Researcher: The surface this antibody Fv covers is a patch of strands, neighbouring loops and the edge of a helix on the cytotoxic translational repressor of a Mesorhizobium ephedrae toxin-antitoxin stability system.

The target is: MKEIAYSKAALKALMRMPANTAALIRSKIEQYAREPETLANNVKTLAGMDGVLRLRVGDWRVVFTETGDVVAIIRVAPRGGAYE

The starting binder is: VH: EVQLVESGGGLVQPGGSLRLSCAASGFFIEFFTMHWVRQAPGKGLEWVASINVSFEKTSYADSVKGRFTISADTSKNTAYLQMNSLRAEDTAVYYCARGPGPVRRRYGKKMYWGQGTLVTVSS VL: DIQMTQSPSSLSASVGDRVTITCRASQSISNRLAWYQQKPGKAPKLLIYSASTLDSGVPSRFSGSRSGTDFTLTISSLQPEDFATYYCQQYRSAELTFGQGTKVEIK

Structure prediction before any mutation:
Amino acid sequence: MKEIAYSKAALKALMRMPANTAALIRSKIEQYAREPETLANNVKTLAGMDGVLRLRVGDWRVVFTETGDVVAIIRVAPRGGAYE
Amino acid sequence: EVQLVESGGGLVQPGGSLRLSCAASGFFIEFFTMHWVRQAPGKGLEWVASINVSFEKTSYADSVKGRFTISADTSKNTAYLQMNSLRAEDTAVYYCARGPGPVRRRYGKKMYWGQGTLVTVSS
Amino acid sequence: DIQMTQSPSSLSASVGDRVTITCRASQSISNRLAWYQQKPGKAPKLLIYSASTLDSGVPSRFSGSRSGTDFTLTISSLQPEDFATYYCQQYRSAELTFGQGTKVEIK
Repeated sequence: MKEIAYSKAALKALMRMPANTAALIRSKIEQYAREPETLANNVKTLAGMDGVLRLRVGDWRVVFTETGDVVAIIRVAPRGGAYE
Repeated sequence: EVQLVESGGGLVQPGGSLRLSCAASGFFIEFFTMHWVRQAPGKGLEWVASINVSFEKTSYADSVKGRFTISADTSKNTAYLQMNSLRAEDTAVYYCARGPGPVRRRYGKKMYWGQGTLVTVSS
Repeated sequence: DIQMTQSPSSLSASVGDRVTITCRASQSISNRLAWYQQKPGKAPKLLIYSASTLDSGVPSRFSGSRSGTDFTLTISSLQPEDFATYYCQQYRSAELTFGQGTKVEIK
């Protein structure tokens, strides 16, 4: 399982959403770090930003990067609210 | 294309303050570490400060700790260096640089540099 | 912190000469070393990163090598545009450090 690191912006976003939504998002991030192929249909590269990925979780988008054994969570935002 | 444009340099008296800006284009600074590096007249390159932008983790050279603050504003895609309590030995060309980021290919493994902004500290 | 010891501090050479510049790191930096060329009034220009990877557009006469903590920049046949100051730089840590520079002058 890859290590997961959260930016301050990502943590703030998770703290401001309903607790059950934040828990779902965290669990999907952990699922990706453990078994990324199980979420392949939910992950895309952001246009024009090689190495920057987005994970879809319902109406939310998790923008992250992946280097070595680390999944770095940069932002968590509603659809249309991050790098679109 | 990656571009870094420094501004805010000028002439300032000892004990004064300046704020340098580094406007970035061609990439988003929050995926990178941003650096300030300076070069005094006739001298070599000296690292000043760094910020891992998305994690807001900073580091400073001993020569500037407590006097300089590096920061970033991702909404303006700009890094800053607040310089307080300036001394004559702070006189230098200040370069902004983009360091390693999350990408695994050559684009993310190398540094890009601005053209520099001159800071002169003199009475 | 990581100290970079660069030598020589200056050298004189003729067009066509083979030039070798060295840097030694005070501790392991893996291959996280870059070489830069700088001309007066200009920002440093990247030549080599990851110790031996030539940056795009850099002439093949430039090469870099690593042996443990010892790093070498070689110019196989010096050209008139190569008279400049050269710096090594480690980027293993966020606290970047540079060698003191090597000024390559025309003989």

H: and L: mark the binder's heavy and light chains, each numbered sequentially. Unprefixed residues are the target's.

Modeller: All structures and binding effects here are predictions, not experimental findings. Each mutant is built on and compared with the reference, the best design so far.

Researcher: In CDR-H1, H:F31 rests against V52, V63, I74 and Y83. What would you expect H:F31->L to do to binding?

Modeller: Probably weaken it. The mutant cannot be placed reliably. Leucine may fill this hydrophobic patch less well in the present arrangement.

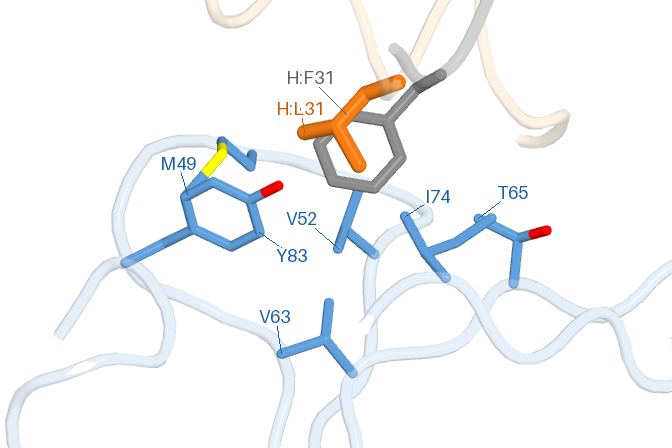
H:F31->L near V52, V63, I74 and Y83, with the old side chain gray, the new one orange and target residues blue. Only one of the repeated predictions is pictured each time, with dashes for its possible hydrogen bonds; the text counts only contacts that most of the models share.

Researcher: In CDR-H2, H:F55 covers A5, Y6, S7 and A72, and H:E56 forms a salt bridge with K8. Do H:F55->E and H:E56->Y together weaken or strengthen binding?

Modeller: They are predicted to weaken it, leaving the pose uncertain. Losing either the aromatic cover or the charge pair could be responsible.

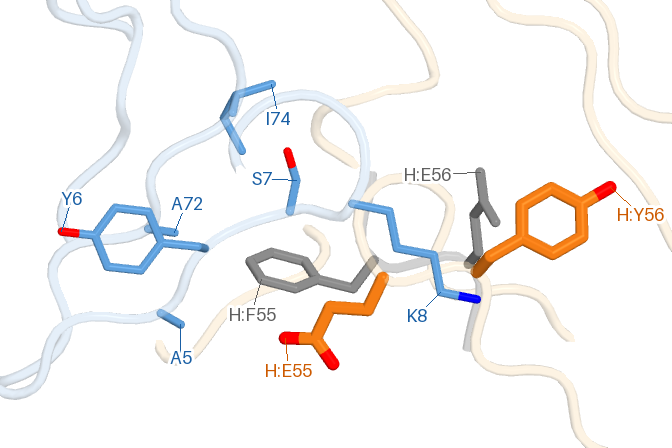
H:F55->E and H:E56->Y, overlaid on the earlier pose, near A5, Y6, S7, K8 and A72.

Researcher: H:G101, in CDR-H3, has no lasting target contact. Does H:G101->S improve binding, or is it a liability?

Modeller: It's a predicted liability. No dependable pose emerges, and contacts don't explain why.

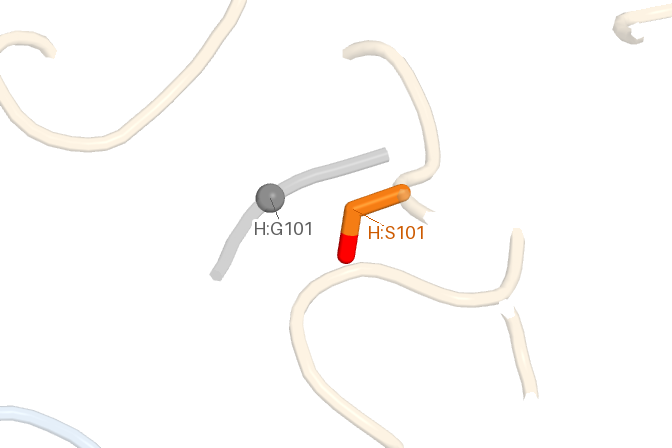
H:G101->S overlaid on the earlier pose, with no target residue close enough to draw.

Researcher: H:R104 hydrogen-bonds to the E66 backbone. Characterise the outcome of H:R104->V.

Modeller: Impaired binding in the model, with no settled pose. Valine's side chain cannot donate that bond, which may matter.

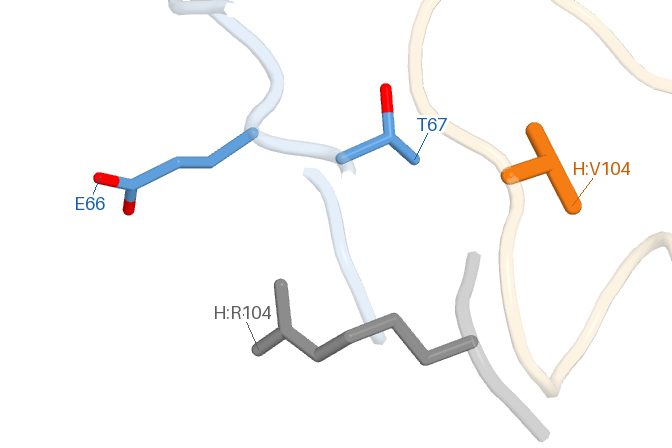
H:R104->V, overlaid on the earlier pose, near E66 and T67.

Researcher: H:S54 touches I74, and H:P102 touches T65. True or false: H:S54->T with H:P102->I makes a weaker binder.

Modeller: True, as predicted, and its placement is unclear. Both add branched bulk and one removes proline's constraint, but their effects cannot be separated.

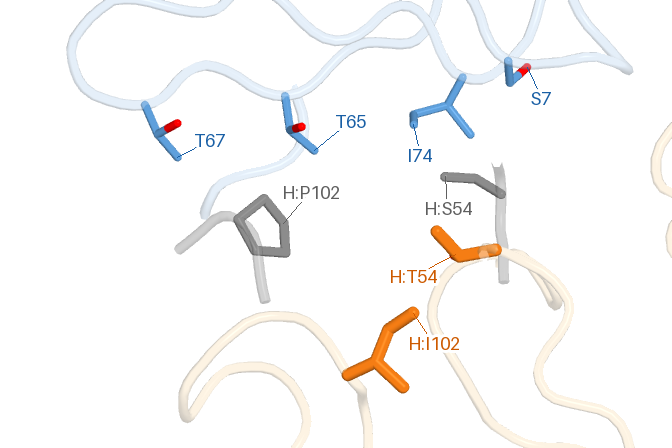
H:S54->T and H:P102->I near S7, T65, T67 and I74.

Researcher: H:F31 and H:S54 both meet I74. What do you expect from H:F31->L with H:S54->V?

Modeller: Probably weaker binding, again without a reliable pose. Valine evidently fails to rescue the leucine.

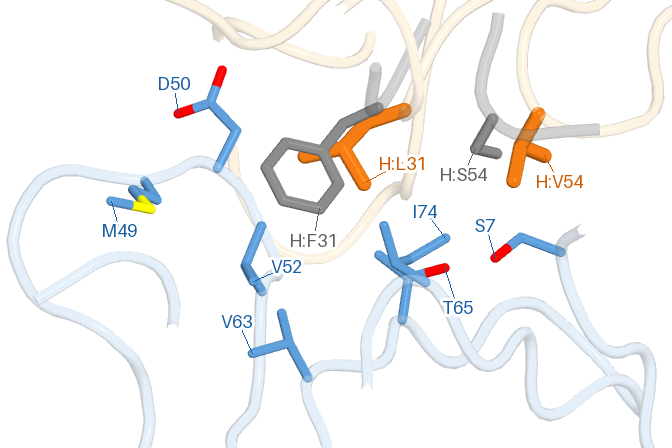
H:F31->L and H:S54->V near V52, V63 and I74.

Researcher: H:K110, in CDR-H3, makes no steady contact. Does H:K110->R weaken or strengthen binding?

Modeller: It strengthens predicted binding and enters the reference. Arginine keeps the charge and also stays off the target, so contacts offer no explanation.

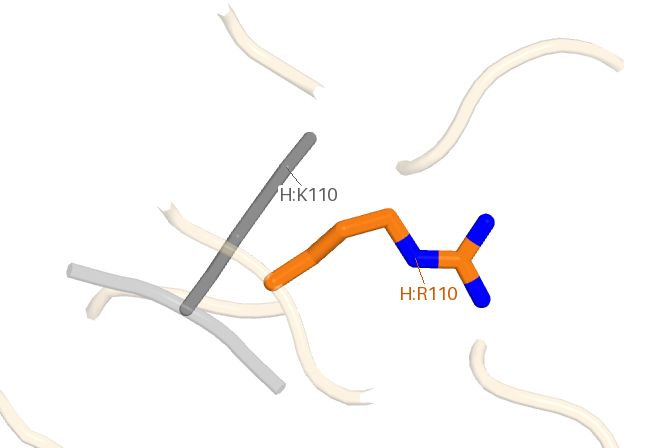
H:K110->R, with no target residue close enough to draw.

Researcher: H:R106 also lacks a regular partner. Is H:R106->K an improvement or a liability?

Modeller: A computed improvement, and it is kept. Lysine finds no partner either, so the cause is unclear.

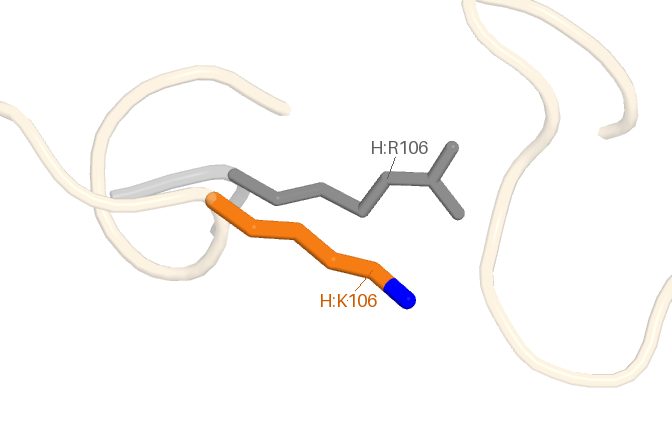
H:R106->K, with no target residue close enough to draw.

Researcher: H:F31 now touches M49 as well as V52, V63, I74 and Y83. Characterise H:F31->L on this reference.

Modeller: Severely impaired binding is predicted, with no trustworthy pose. This arrangement still seems to depend on the ring.

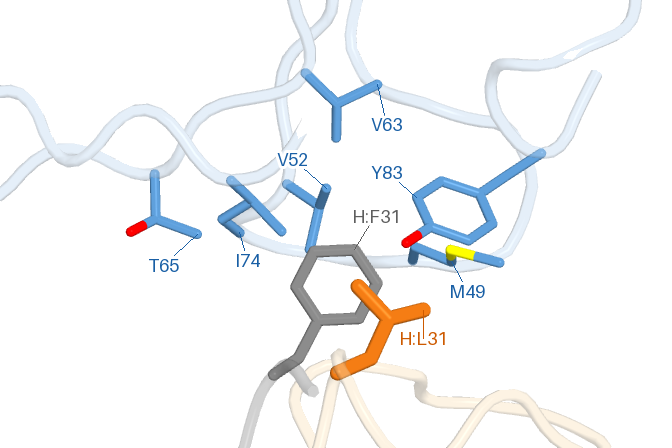
H:F31->L near M49, V52, V63, I74 and Y83.

Researcher: H:F28 contacts M49 and Y83, and H:P102 contacts T65, while H:G101 and the CDR-L3 residue L:A94 have no steady contacts. True or false: combining H:F28->P, H:G101->L, H:P102->L and L:A94->V weakens binding.

Modeller: False, predicted binding becomes far stronger, and all four are carried forward. The pose shifts. H:L101 lies against T65 and I74, and H:L102 against T65, E66 and T67. H:P28 keeps M49, while L:V94 stays off the target. H:F32 gains M49 and V52, although H:E30 loses Y83 and H:S54 loosens from I74. Added nonpolar coverage of the strands plausibly helps, but no single substitution can take the credit.

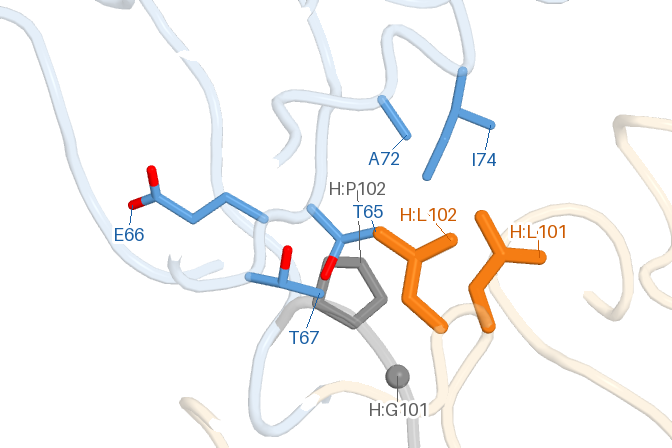
H:G101->L and H:P102->L near T65, E66, T67 and I74, with the old binder overlaid on the new pose.

Researcher: H:S54 now grazes S7, K8 and I74, H:R104 touches T67, H:K106 sits near the like-charged K2, and H:Y107 has no steady contact. What would you expect from H:S54->R, H:R104->D, H:K106->T and H:Y107->K together?

Modeller: Probably much weaker binding. The pose becomes unreliable. Arginine near K8 or aspartate near E66 could bring repulsion, though neither is tested alone.

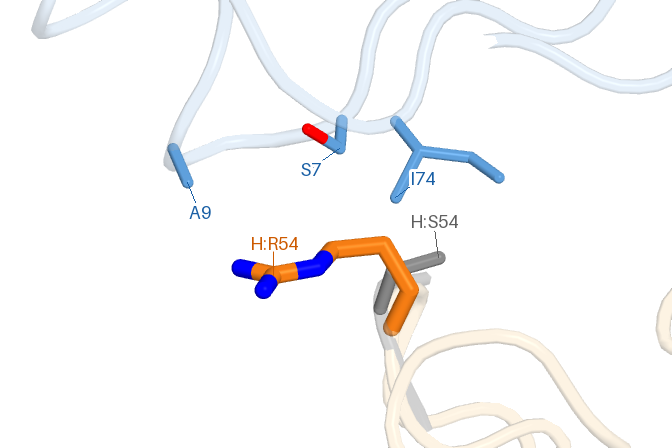
H:S54->R near S7, A9 and I74.

Researcher: H:F55 still covers A5, Y6, S7 and A72, and H:L102 spans T65 to T67. Do H:F55->Y and H:L102->Q weaken or strengthen binding?

Modeller: They weaken it greatly in the prediction, and no clear pose remains. Both put polar groups where nonpolar side chains fit, so either might be costly.

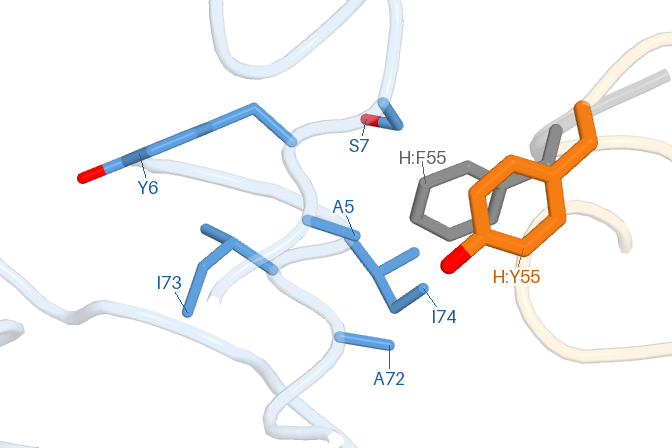
H:F55->Y near A5, Y6, S7 and A72.

Researcher: In the shifted pose, H:F31 still meets M49, V52, V63, I74 and Y83. Is H:F31->L an improvement or a liability here?

Modeller: Neither; it's predicted to be about neutral, so the reference stands. Leucine holds all those partners except V63. H:E30 regains its hydrogen bond to Y83 but loses its salt bridge with R75, and H:F32 leaves V52. Perhaps the added CDR-H3 contacts make the ring dispensable.

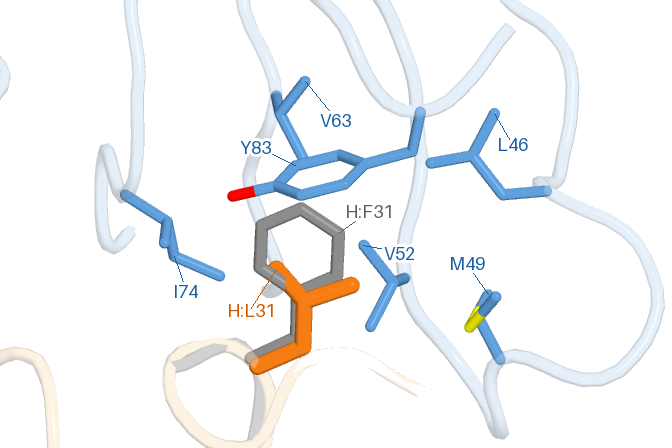
H:F31->L near M49, V52, V63, I74 and Y83.

Researcher: With H:F31 on that same patch and H:S54 brushing S7, K8 and I74, characterise H:F31->L plus H:S54->A.

Modeller: Improved binding in the model, and both are kept. Leucine again covers the patch except V63, and H:F32 leaves V52. Alanine only brushes serine's old neighbours. H:E30 bonds to Y83, and H:R104 gains a salt bridge and backbone hydrogen bond with D50. Since leucine alone is neutral, alanine seems to make the difference, perhaps by removing a poorly satisfied hydroxyl.

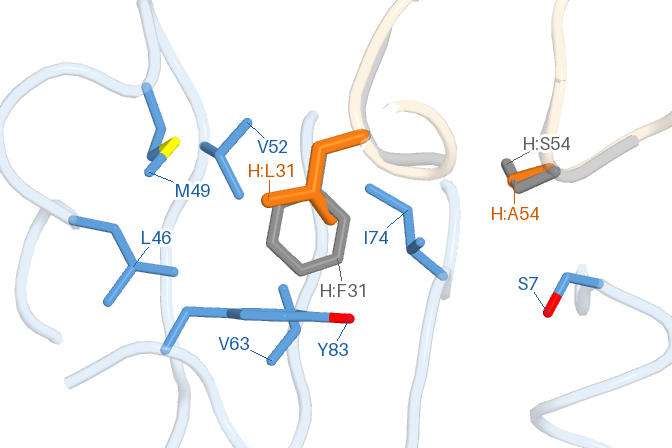
H:F31->L and H:S54->A near S7, M49, V52, I74 and Y83.

Researcher: L:Y91 and L:S93, in CDR-L3, have no lasting target contacts. True or false: L:Y91->D with L:S93->T makes a weaker binder.

Modeller: False, it is predicted to be stronger and becomes the reference. Neither new residue engages the target. However, H:R104 trades D50 for hydrogen bonds to T65 and the E66 backbone, and H:E30 settles against I74. The pair may act indirectly through the heavy-chain loops.

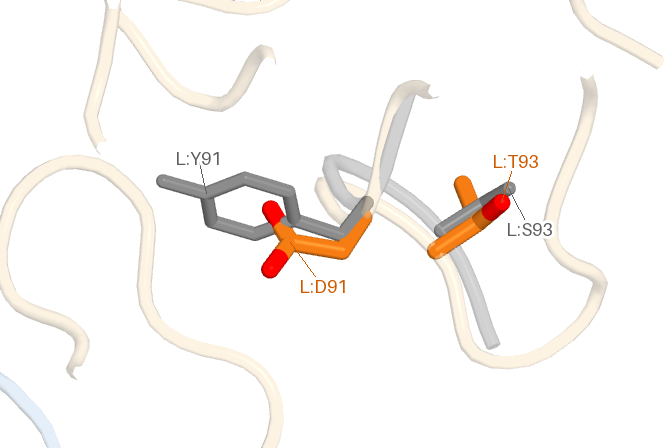
L:Y91->D and L:S93->T, with no target residue close enough to draw.

Researcher: H:L31 sits against M49, V52, I74 and Y83. What would you expect H:L31->M to do?

Modeller: Probably weaken binding. Methionine keeps those partners and reaches V63, but H:F27 loses M49, H:P28 loses Y83 and H:E30 loses its close fit against I74. One residue's extra reach appears to cost its neighbours more than it gains.

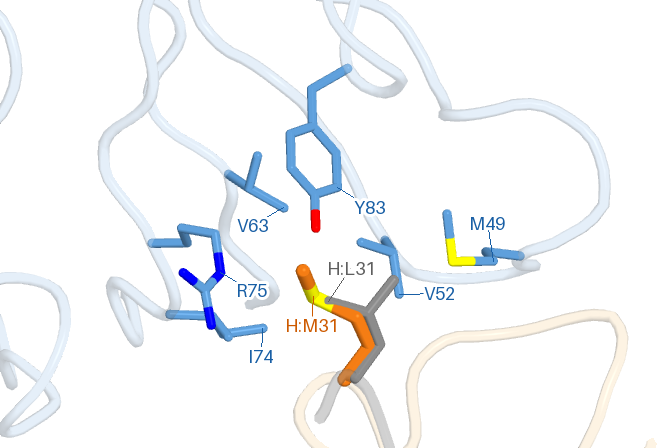
H:L31->M near M49, V52, V63, I74 and Y83.

Researcher: H:F27, in CDR-H1, leans on M49. Does H:F27->L weaken or strengthen binding?

Modeller: It weakens predicted binding sharply. Leucine still touches M49, but H:P28 and H:F32 lose it, and H:E30 slips off I74. The ring may brace the whole loop.

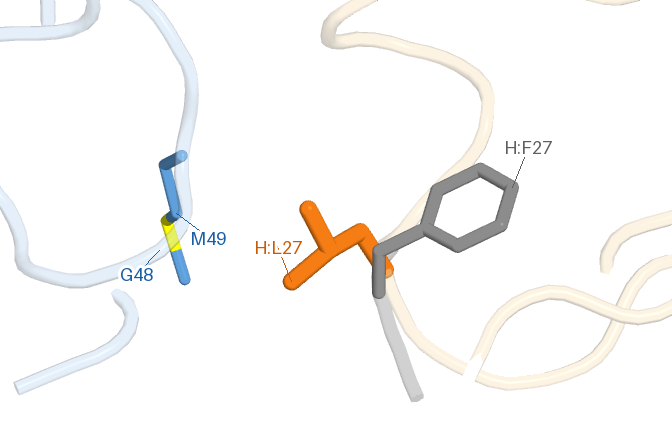
H:F27->L near G48 and M49.

Researcher: Which design comes out best?

Modeller: The reference reached with L:Y91->D and L:S93->T. It also carries H:F28->P, H:F31->L, H:S54->A, H:G101->L, H:P102->L, H:R106->K, H:K110->R and L:A94->V. Its interface is confidently modelled, and its predicted binding is far better than the start's.

Its sequence is: VH: EVQLVESGGGLVQPGGSLRLSCAASGFPIELFTMHWVRQAPGKGLEWVASINVAFEKTSYADSVKGRFTISADTSKNTAYLQMNSLRAEDTAVYYCARGPLLVRRKYGKRMYWGQGTLVTVSS VL: DIQMTQSPSSLSASVGDRVTITCRASQSISNRLAWYQQKPGKAPKLLIYSASTLDSGVPSRFSGSRSGTDFTLTISSLQPEDFATYYCQQDRTVELTFGQGTKVEIK

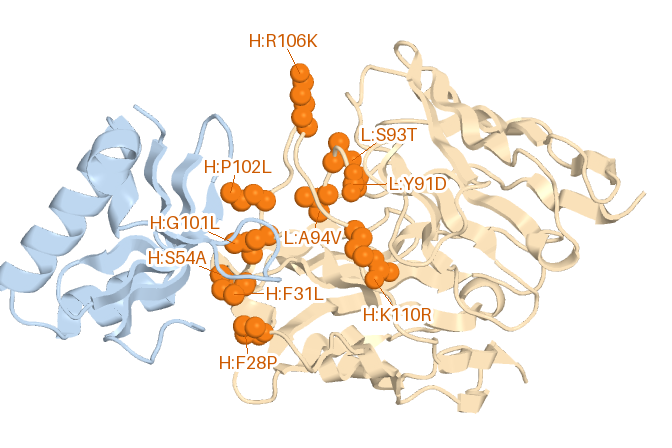
The final complex, with the target pale blue, the binder pale orange and side chains that differ from the start as orange spheres.

Researcher: What does this target want from a binder?

Modeller: The predictions favor nonpolar coverage with polar contacts around it. H:F27, H:P28, H:L31 and H:F32 surround M49, with H:L31 also meeting V52, I74 and Y83. Leucines at H:101 and H:102 cover the surface around T65, H:F55 covers A5 to S7 and A72, and small alanine suits H:54. Acidic H:E30 and H:E56 pair with R75 and K8, H:R104 donates hydrogen bonds to T65 and the E66 backbone, and H:K109 rests against D50.

They disfavor leucine at H:27, methionine at H:31, serine at H:101 and valine at H:104. Larger residues at H:54 and polar ones at H:55 or H:102 also fare poorly, though only tested in combinations. Context matters too: leucine at H:31 is tolerated only after the pose shifts and CDR-H3 covers more of the target.